# Fitting a nanobody to a helical surface of the terminase small subunit

The site on the Caudoviricetes terminase small subunit poses a problem of mixed chemistry. Its helices and loops expose mostly aliphatic side chains and prolines, with a few polar and charged groups among them. A binder must cover the nonpolar surface without leaving those groups cut off from both water and hydrogen-bond partners.

Target sequence: MSMTRRQKREAQQQRADMQAVLGTPEGRRVIAWVLDRCGLLAPNLRADPIHEGRRAVGLDIVSAMEAIDPLILPRILAEEITRKQRDASEQPEELSDED

Starting nanobody: EVQLVESGGGTVQPGGSLRLSCEVSGTGFLILSMGWDRQAPGKQRELVATISFSGVLNYADSVKGRFAISRDKDKNTVYLEMNNLKPEDTAVYYCDVYVFLGGRRSIEHSWGQGTQVTVSS

Folding the sequences together gives this model.
């Protein structure tokens, strides 16, 4: 019974950790970064194993998150879009016309 | 922008059944979540059922075992099969969707105009 109890304890810890990650802005930003790297919102334009594998990992992560909060994905994506739009408007490297 | 077209409401006797549908139309969108809310007179709008992006189903406790949500991804349509209807199910039912608009790079939460469901003898 110890192997089954150990497996249950590990699964409970993984859910608790995901729940904690989703509960903080920092955790949600890391998740958004991971999902972007997985290509979640970009349809797989190439049918090759690397892109398919990355997308499959992204879908697994989303499924785990949605088991905790079914509406979490729109929230995470909206926060990331807003952050990127704000960062783009604050780019200080645009040229100054000062001579 | 997306448009939602709801149908399937009506009046039935207690114990009856209805099937609601909602089609999401437009261009340049990806559906993140689909579902149904309802609002009875004098009460707050409440979530009835959802299908998440990955296909996770969620139901309000009051409808579990009686209602079934499903979707047809090819038609961007969500359905709500309502069985064993009770007078307390009387409400306006709203299609409830979250979409990503790729061209605008935005998330929108949209509701339909609502369809009346009335359960009375």
């Amino acid at each position: 019974m110890s192997m089954t109890r150990r497996q249950k304890r590990e699964a409970q810890q993984q859910r608790a950790d995901m729940q904690a990650v989703l509960g903080t802005p920092e955790g949600r930003r890391v998740i958004a970064w991971v999902l972007d790297r997985c290509g979640l919102l970009a349809p797989n334009l190439r049918a090759d194993p690397i892109h398919e594998g990355r997308r499959a990992v992204g879908l697994d992560i989303v499924s785990a998150m949605e088991a905790i909060d079914p509406l979490i994905l729109p929230r995470i994506l909206a926060e990331e879009i807003t952050r990127k739009q704000r960062d783009a408007s604050e780019q200080p490297e645009e040229l100054s016309d000062e001579d | 922008e997306v448009q939602l077209v709801e149908s399937g409401g009506g009046t039935v006797q207690p114990g009856g059944s209805l099937r609601l549908s909602c089609e999401v139309s437009g261009t340049g969108f990806l559906i993140l979540s689909m579902g149904w809310d309802r609002q009875a007179p004098g009460k707050q709008r409440e979530l009835v059922a959802t299908i998440s992006f990955s296909g996770v189903l969620n139901y309000a406790d009051s409808v579990k075992g009686r209602f079934a949500i499903s979707r047809d991804k090819d038609k961007n349509t969500v359905y709500l099969e309502m069985n064993n209807l009770k007078p307390e199910d009387t409400a306006v039912y709203y299609c409830d969707v979250y979409v990503f608009l790729g061209g605008r790079r935005s998330i929108e939460h949209s509701w339909g105009q609502g369809t009346q469901v009335t359960v009375s003898s």

All structures and effects on binding described here are computed estimates, not measurements. Residues are numbered sequentially along each chain, not by an antibody scheme.

At the start, the binder's CDR2 surrounds target Glu66, while Leu30 and Leu32 of CDR1 and Tyr98, Phe100 and Ile107 of CDR3 meet nonpolar target residues. Each trial mutates the best design so far, called the parent.

## 1. F53S+S54T

The F53S+S54T variant is predicted to lose much of its affinity for the target. In the parent, Phe53 lies against target Leu40, Leu59, Val62 and Leu73, while binder Ser54 hydrogen-bonds to target Glu66. The variant cannot be placed reliably. Losing the aromatic ring from such nonpolar surroundings is a plausible cause, although the two mutations are not separated.

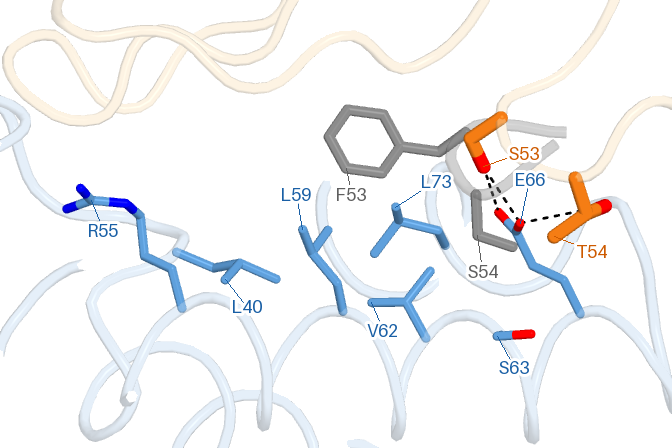
F53S+S54T, with old side chains in gray, new ones in orange and target residues, including Leu59, Glu66 and Leu73, in blue. These views use one predicted model apiece and draw its polar contacts as dashes; the text goes by what most predictions agree on, which may be fewer bonds.

## 2. L32G+F100I

As modelled, the L32G+F100I variant looks like a far worse binder than the parent. Binder Leu32 normally covers target Pro74 and Leu77, and binder Phe100 meets target Leu41 and Ile81. No dependable complex emerges for the variant. Glycine removes a side chain and isoleucine shortens another, so together they may leave too little nonpolar contact.

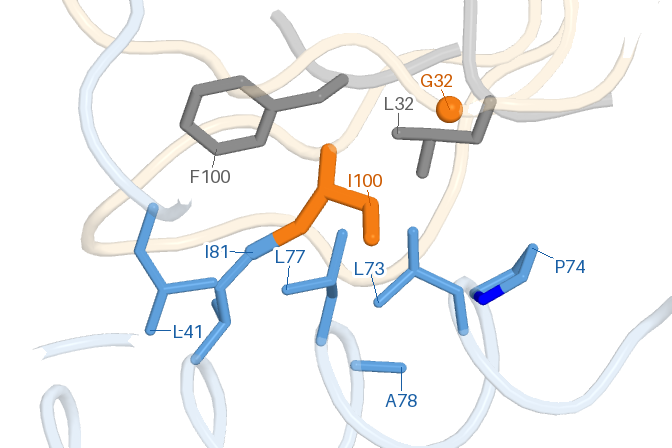
L32G+F100I beside target Leu41, Pro74, Leu77 and Ile81.

## 3. I107V

I107V is evaluated for its effect on binding, and the prediction is favorable. Ile107 in CDR3 contacts target Leu77, Ala78 and Ile81. Valine keeps the first two and exchanges Ile81 for Pro74. Still branched and nonpolar but one carbon smaller, it may sit more comfortably against this helix. The variant becomes the parent.

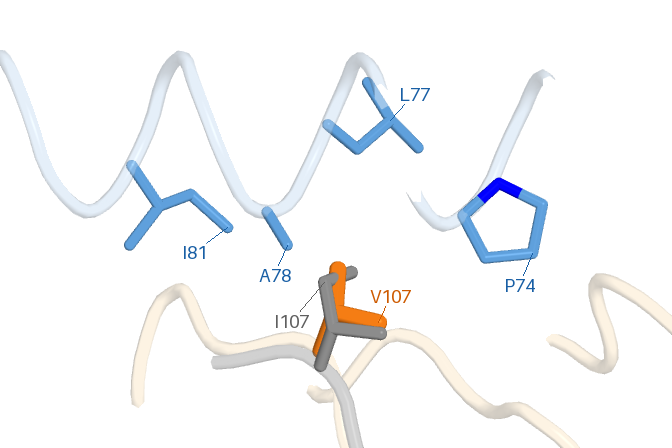
I107V with target Pro74, Leu77, Ala78 and Ile81.

## 4. Y98V+S106R

Of the parent and the Y98V+S106R variant, the better predicted binder is by far the parent. Its Tyr98 spans target Leu71 and Pro74, whereas its Ser106 only grazes target Ile81. The variant has no well-defined binding mode. Valine probably lacks the reach of the ring, though the added arginine may also contribute.

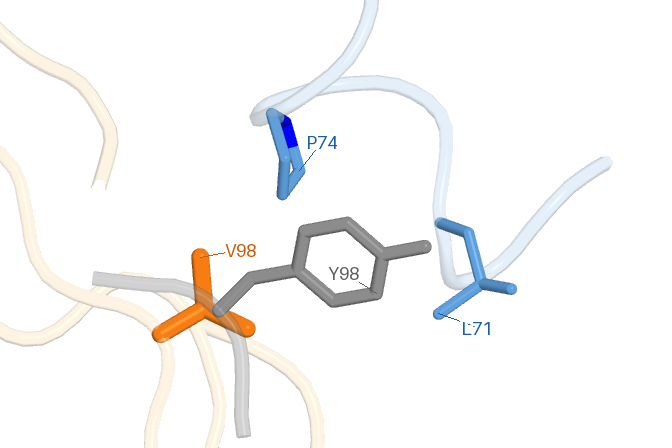
Y98V next to target Leu71 and Pro74.

## 5. Y98L

Y98L is expected to give a far poorer binder than the parent. Leucine retains target Pro74 but gives up Leu71. CDR2 also rearranges: it gains contacts with target Val62, but the backbone hydrogen bond from binder Phe53 to target Glu66 is among its losses. This single mutation suggests that hydrophobicity alone is insufficient at position 98, where tyrosine's length and flat shape may help seat the whole binder.

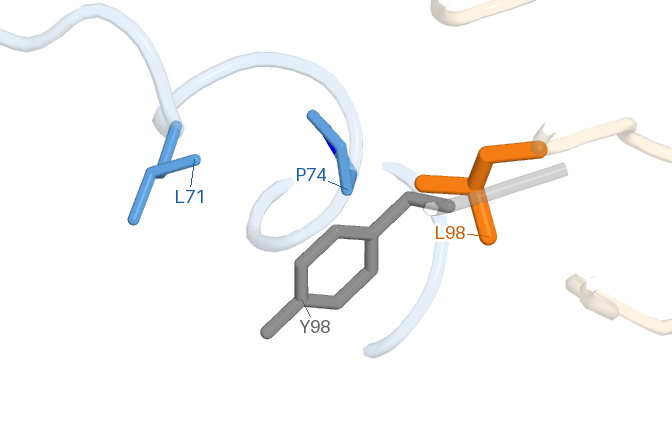
Y98L with target Leu71 and Pro74.

## 6. V56P+S106F

The V56P+S106F variant is predicted to lose affinity. Binder Val56 rests against target Glu66, which proline scarcely reaches, and Phe106 remains as marginal to target Ile81 as the serine it replaces. The binder shifts, losing the hydrogen bond from its Ser52 to Glu66 and the contact of its Val107 with target Pro74. Proline's constrained backbone may distort CDR2, with no evident compensation from the new ring.

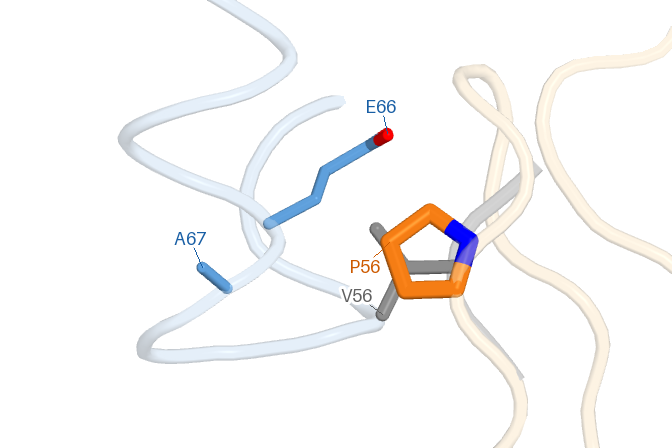
V56P near target Glu66 and Ala67.

## 7. V56K+R105F

In the prediction, V56K+R105F looks like a much worse binder than the parent. Lys56 keeps valine's contact with target Glu66, adds Ala67 and hydrogen-bonds to Ser63. Phe105 removes a positive charge near target Lys84 and lies against that residue and Ile81. Although binder Val107 loses target Pro74, these mostly attractive changes do not explain so large a decline.

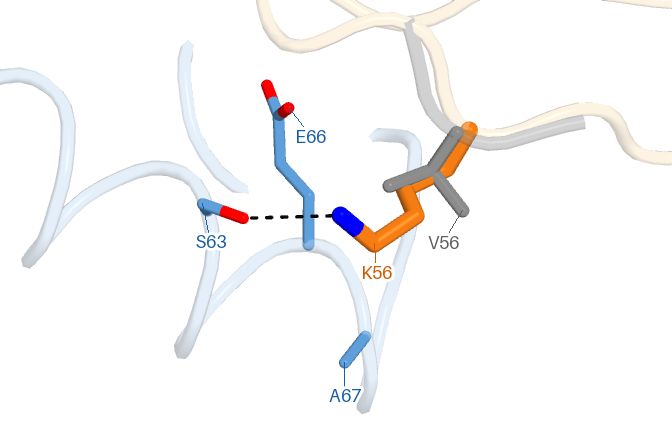
V56K alongside target Ser63, Glu66 and Ala67.

## 8. F53N+Y98K

The computed effect of F53N+Y98K on binding is strongly unfavorable. The parent's Phe53 contacts target Leu59 and Leu73, and its Tyr98 contacts target Leu71 and Pro74. With both rings replaced, the binder's position is uncertain. An amide and a charged amine are presumably costly to withdraw from water against such nonpolar partners.

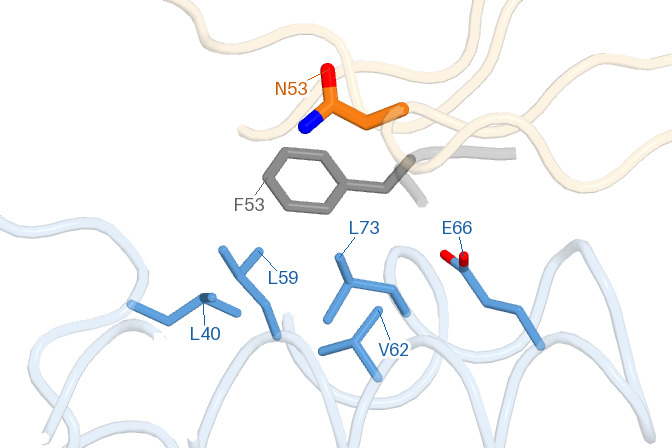
F53N, with the variant laid onto the parent's pose, among target Leu40, Leu59, Val62, Glu66 and Leu73.

## 9. S54K

Between the parent and the S54K variant, the parent is predicted to bind much better. Its Ser54 touches target Ser63 and hydrogen-bonds to Glu66 through both backbone and side chain. Lysine might seem a natural partner for glutamate, yet no reliable complex results. The position appears to suit a compact hydroxyl group better than a long cationic chain.

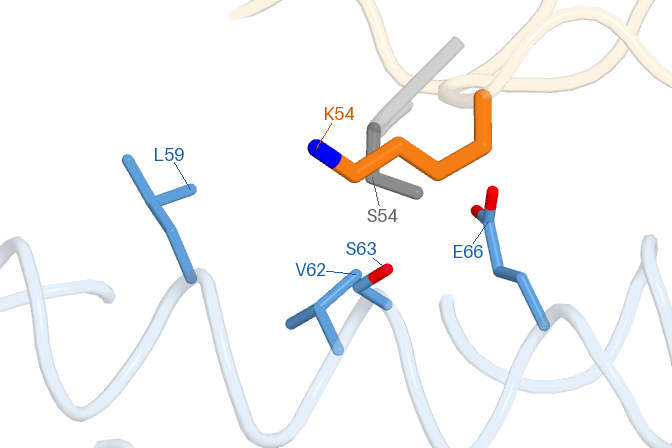
S54K beside target Leu59, Val62, Ser63 and Glu66.

## 10. S52D

With S52D, the nanobody is expected to be a poorer binder than the parent. Binder Ser52 hydrogen-bonds to target Glu66 and touches Pro70, whereas aspartate makes no consistent target contact and the binder adopts a different orientation. Repulsion between the new carboxylate and Glu66 is a reasonable explanation.

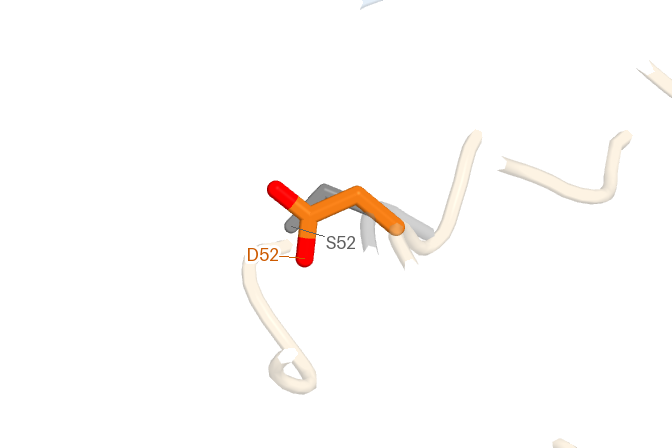
S52D, with the parent laid onto the new pose and no target residue close enough to be drawn.

## 11. S54T+V107F

The S54T+V107F variant is predicted to lose affinity for the target. It docks differently, with position 54 leaving target Ser63 and Glu66 for Lys84, and position 107 leaving target Pro74, Leu77 and Ala78 for Leu40 and Leu73. Given the preference for valine over isoleucine, phenylalanine may be too bulky for the original arrangement, but this pair does not isolate its effect.

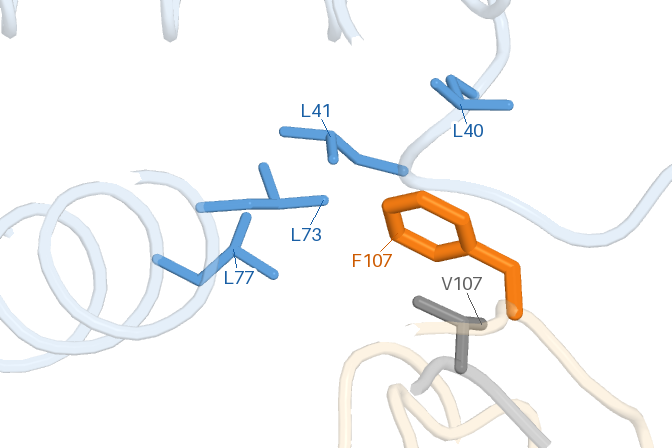
V107F, with the parent laid onto the new pose, near target Leu40, Leu41, Leu73 and Leu77.

## 12. L32Y+N58T

The modelled L32Y+N58T variant looks like a far worse binder than the parent. Binder Leu32 nestles among target Leu73, Pro74 and Leu77, and binder Asn58 meets target Pro70. The variant's contacts cannot be assigned with confidence. Tyrosine may crowd the space that leucine fills, threonine may fit poorly beside Pro70, or both.

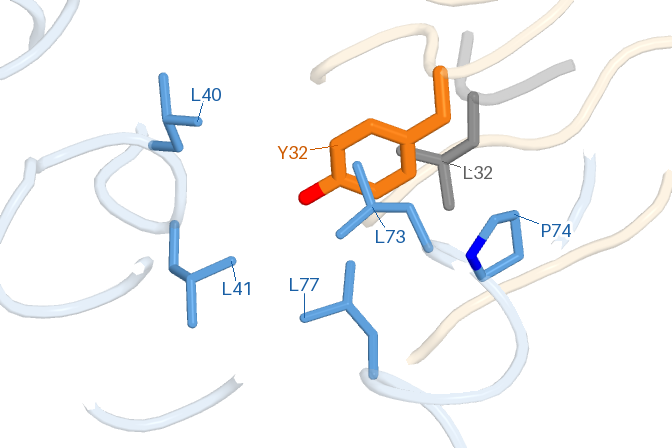
L32Y among target Leu40, Leu41, Leu73, Pro74 and Leu77.

## 13. S54T+F100L

For S54T+F100L, the predicted effect on binding is favorable. Thr54 preserves serine's hydrogen bonds to target Glu66 and, with its extra methyl group, now fits against Val62 and Glu66 as well as Ser63. Leu100 only brushes target Leu41, Leu77 and Ile81, having less contact than phenylalanine. Binder Arg105 leaves the vicinity of target Lys84 and gains a backbone hydrogen bond to Gln85.

The benefit could come from a snugger CDR2, a resettled CDR3 or both. S54T also occurs in trials 1 and 11, which suggests that those losses depend on the accompanying mutations. Both S54T and F100L are carried forward with I107V.

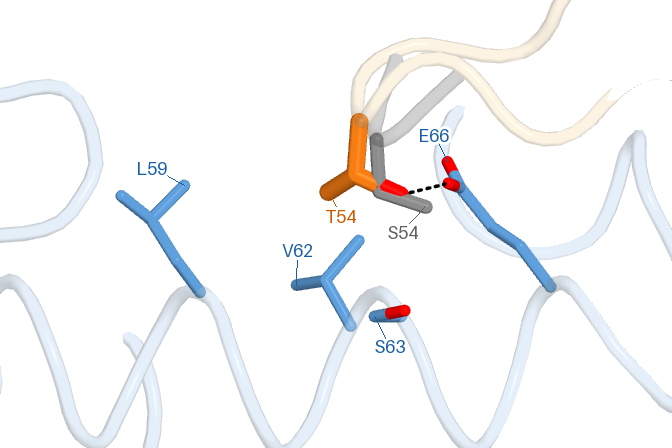
S54T with target Leu59, Val62, Ser63 and Glu66.

## 14. L32T+F53V

Of the parent and the L32T+F53V variant, the parent is the better computed binder by a wide margin. Its Leu32 covers target Pro74 and Leu77, and its Phe53 now meets target Leu41 and Leu73. The variant finds no trustworthy placement. Both replacements are shorter and branch close to the backbone, so they probably fall short of this nonpolar patch.

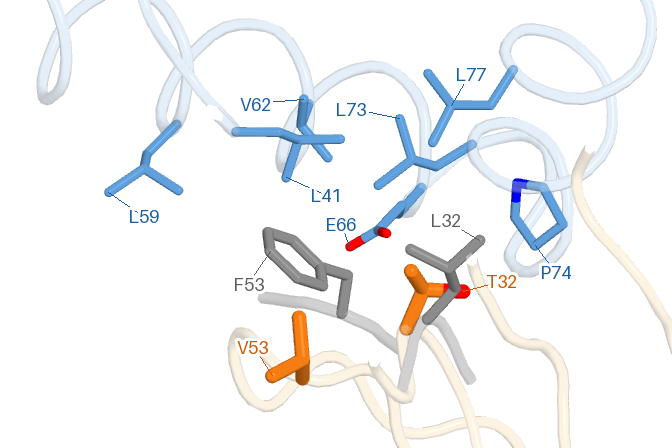
L32T+F53V, with the variant laid onto the parent's pose, near target Leu41, Leu73, Pro74 and Leu77.

## 15. S52A+N58H

S52A+N58H is expected to yield a better binder than the parent. Ala52 gives up serine's hydrogen bond to target Glu66 but lies against Glu66 and Pro70. His58 keeps asparagine's contact with target Pro70, adds Ala67 and hydrogen-bonds to the Glu66 backbone. Binder Thr50 also comes to rest on Pro70. Broader coverage of the helix end may outweigh the lost bond, although neither mutation can be credited alone. Both pass into the parent.

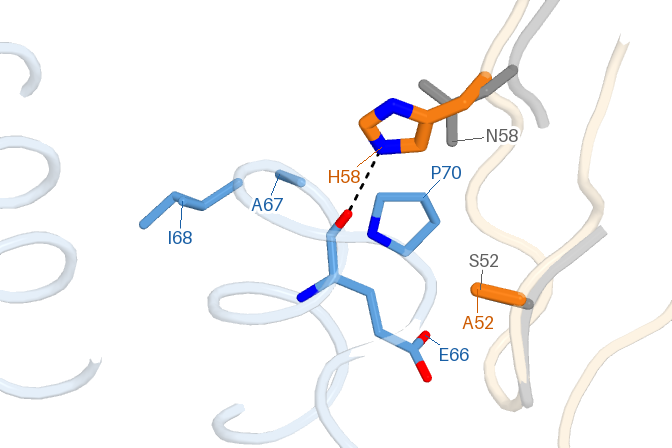
S52A+N58H beside target Glu66, Ala67, Ile68 and Pro70.

## 16. T50S

The T50S variant is predicted to keep roughly the affinity of the parent. Lacking threonine's methyl group, Ser50 in CDR2 only skims target Pro70, and binder Arg104 no longer lies near the like charge of target Lys84. These changes may be minor or may cancel. The parent is retained.

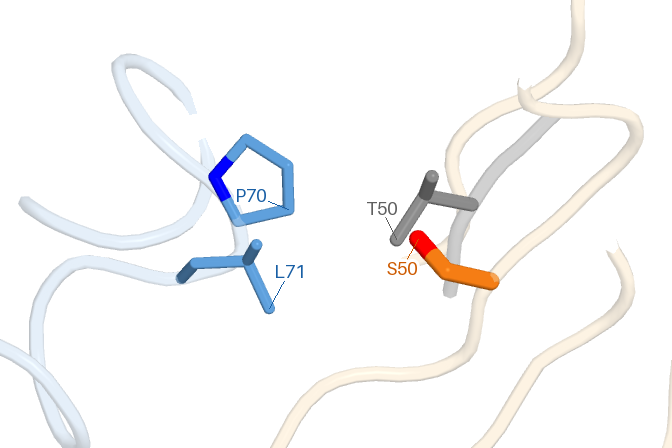
T50S next to target Pro70 and Leu71.

## The final design and the preferences of the site

The best design is that of trial 15. It carries S52A+S54T+N58H+F100L+I107V, has a confidently modelled interface and is predicted to bind far better than the starting nanobody.

Final sequence: EVQLVESGGGTVQPGGSLRLSCEVSGTGFLILSMGWDRQAPGKQRELVATIAFTGVLHYADSVKGRFAISRDKDKNTVYLEMNNLKPEDTAVYYCDVYVLLGGRRSVEHSWGQGTQVTVSS

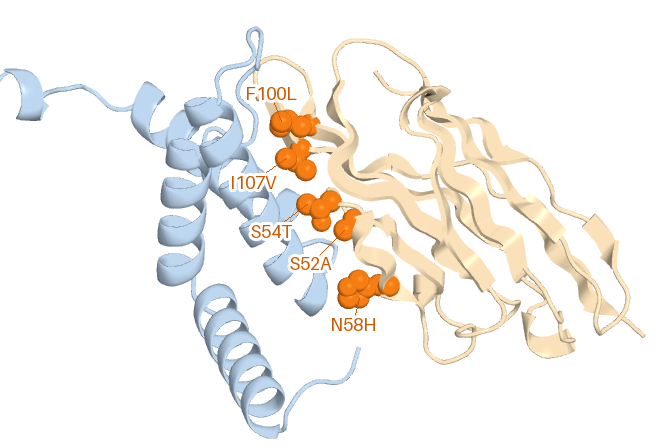
The final complex, with the target in pale blue, the binder in pale orange and side chains that differ from the start as orange spheres.

On the nonpolar surface from target Leu71 to Ala78, the predictions favor hydrophobic side chains of closely matched size: binder Leu32, the rings of Phe53 and Tyr98, and the small Val107. Single mutations support the choices at 98 and 107, whereas the evidence for 32 and 53 comes from pairs. Binder position 100 need not be aromatic.

Around target Glu66 and Pro70, they favor a compact, uncharged CDR2. A small hydroxyl-bearing residue at 54 and the backbone at 53 and 54 hydrogen-bond to the glutamate, while Ala52 and His58 together cover the helix end. Position 50 accepts threonine or serine.

The predictions argue against aspartate at binder position 52, lysine at 54 and leucine at 98. Less directly, they discourage shrinking 32 or 53, placing aromatic rings at 32 or 107, and replacing Val56 with proline or lysine. Overall, they favor meeting the glutamate with neutral hydrogen-bond donors and covering the nonpolar surface without crowding it.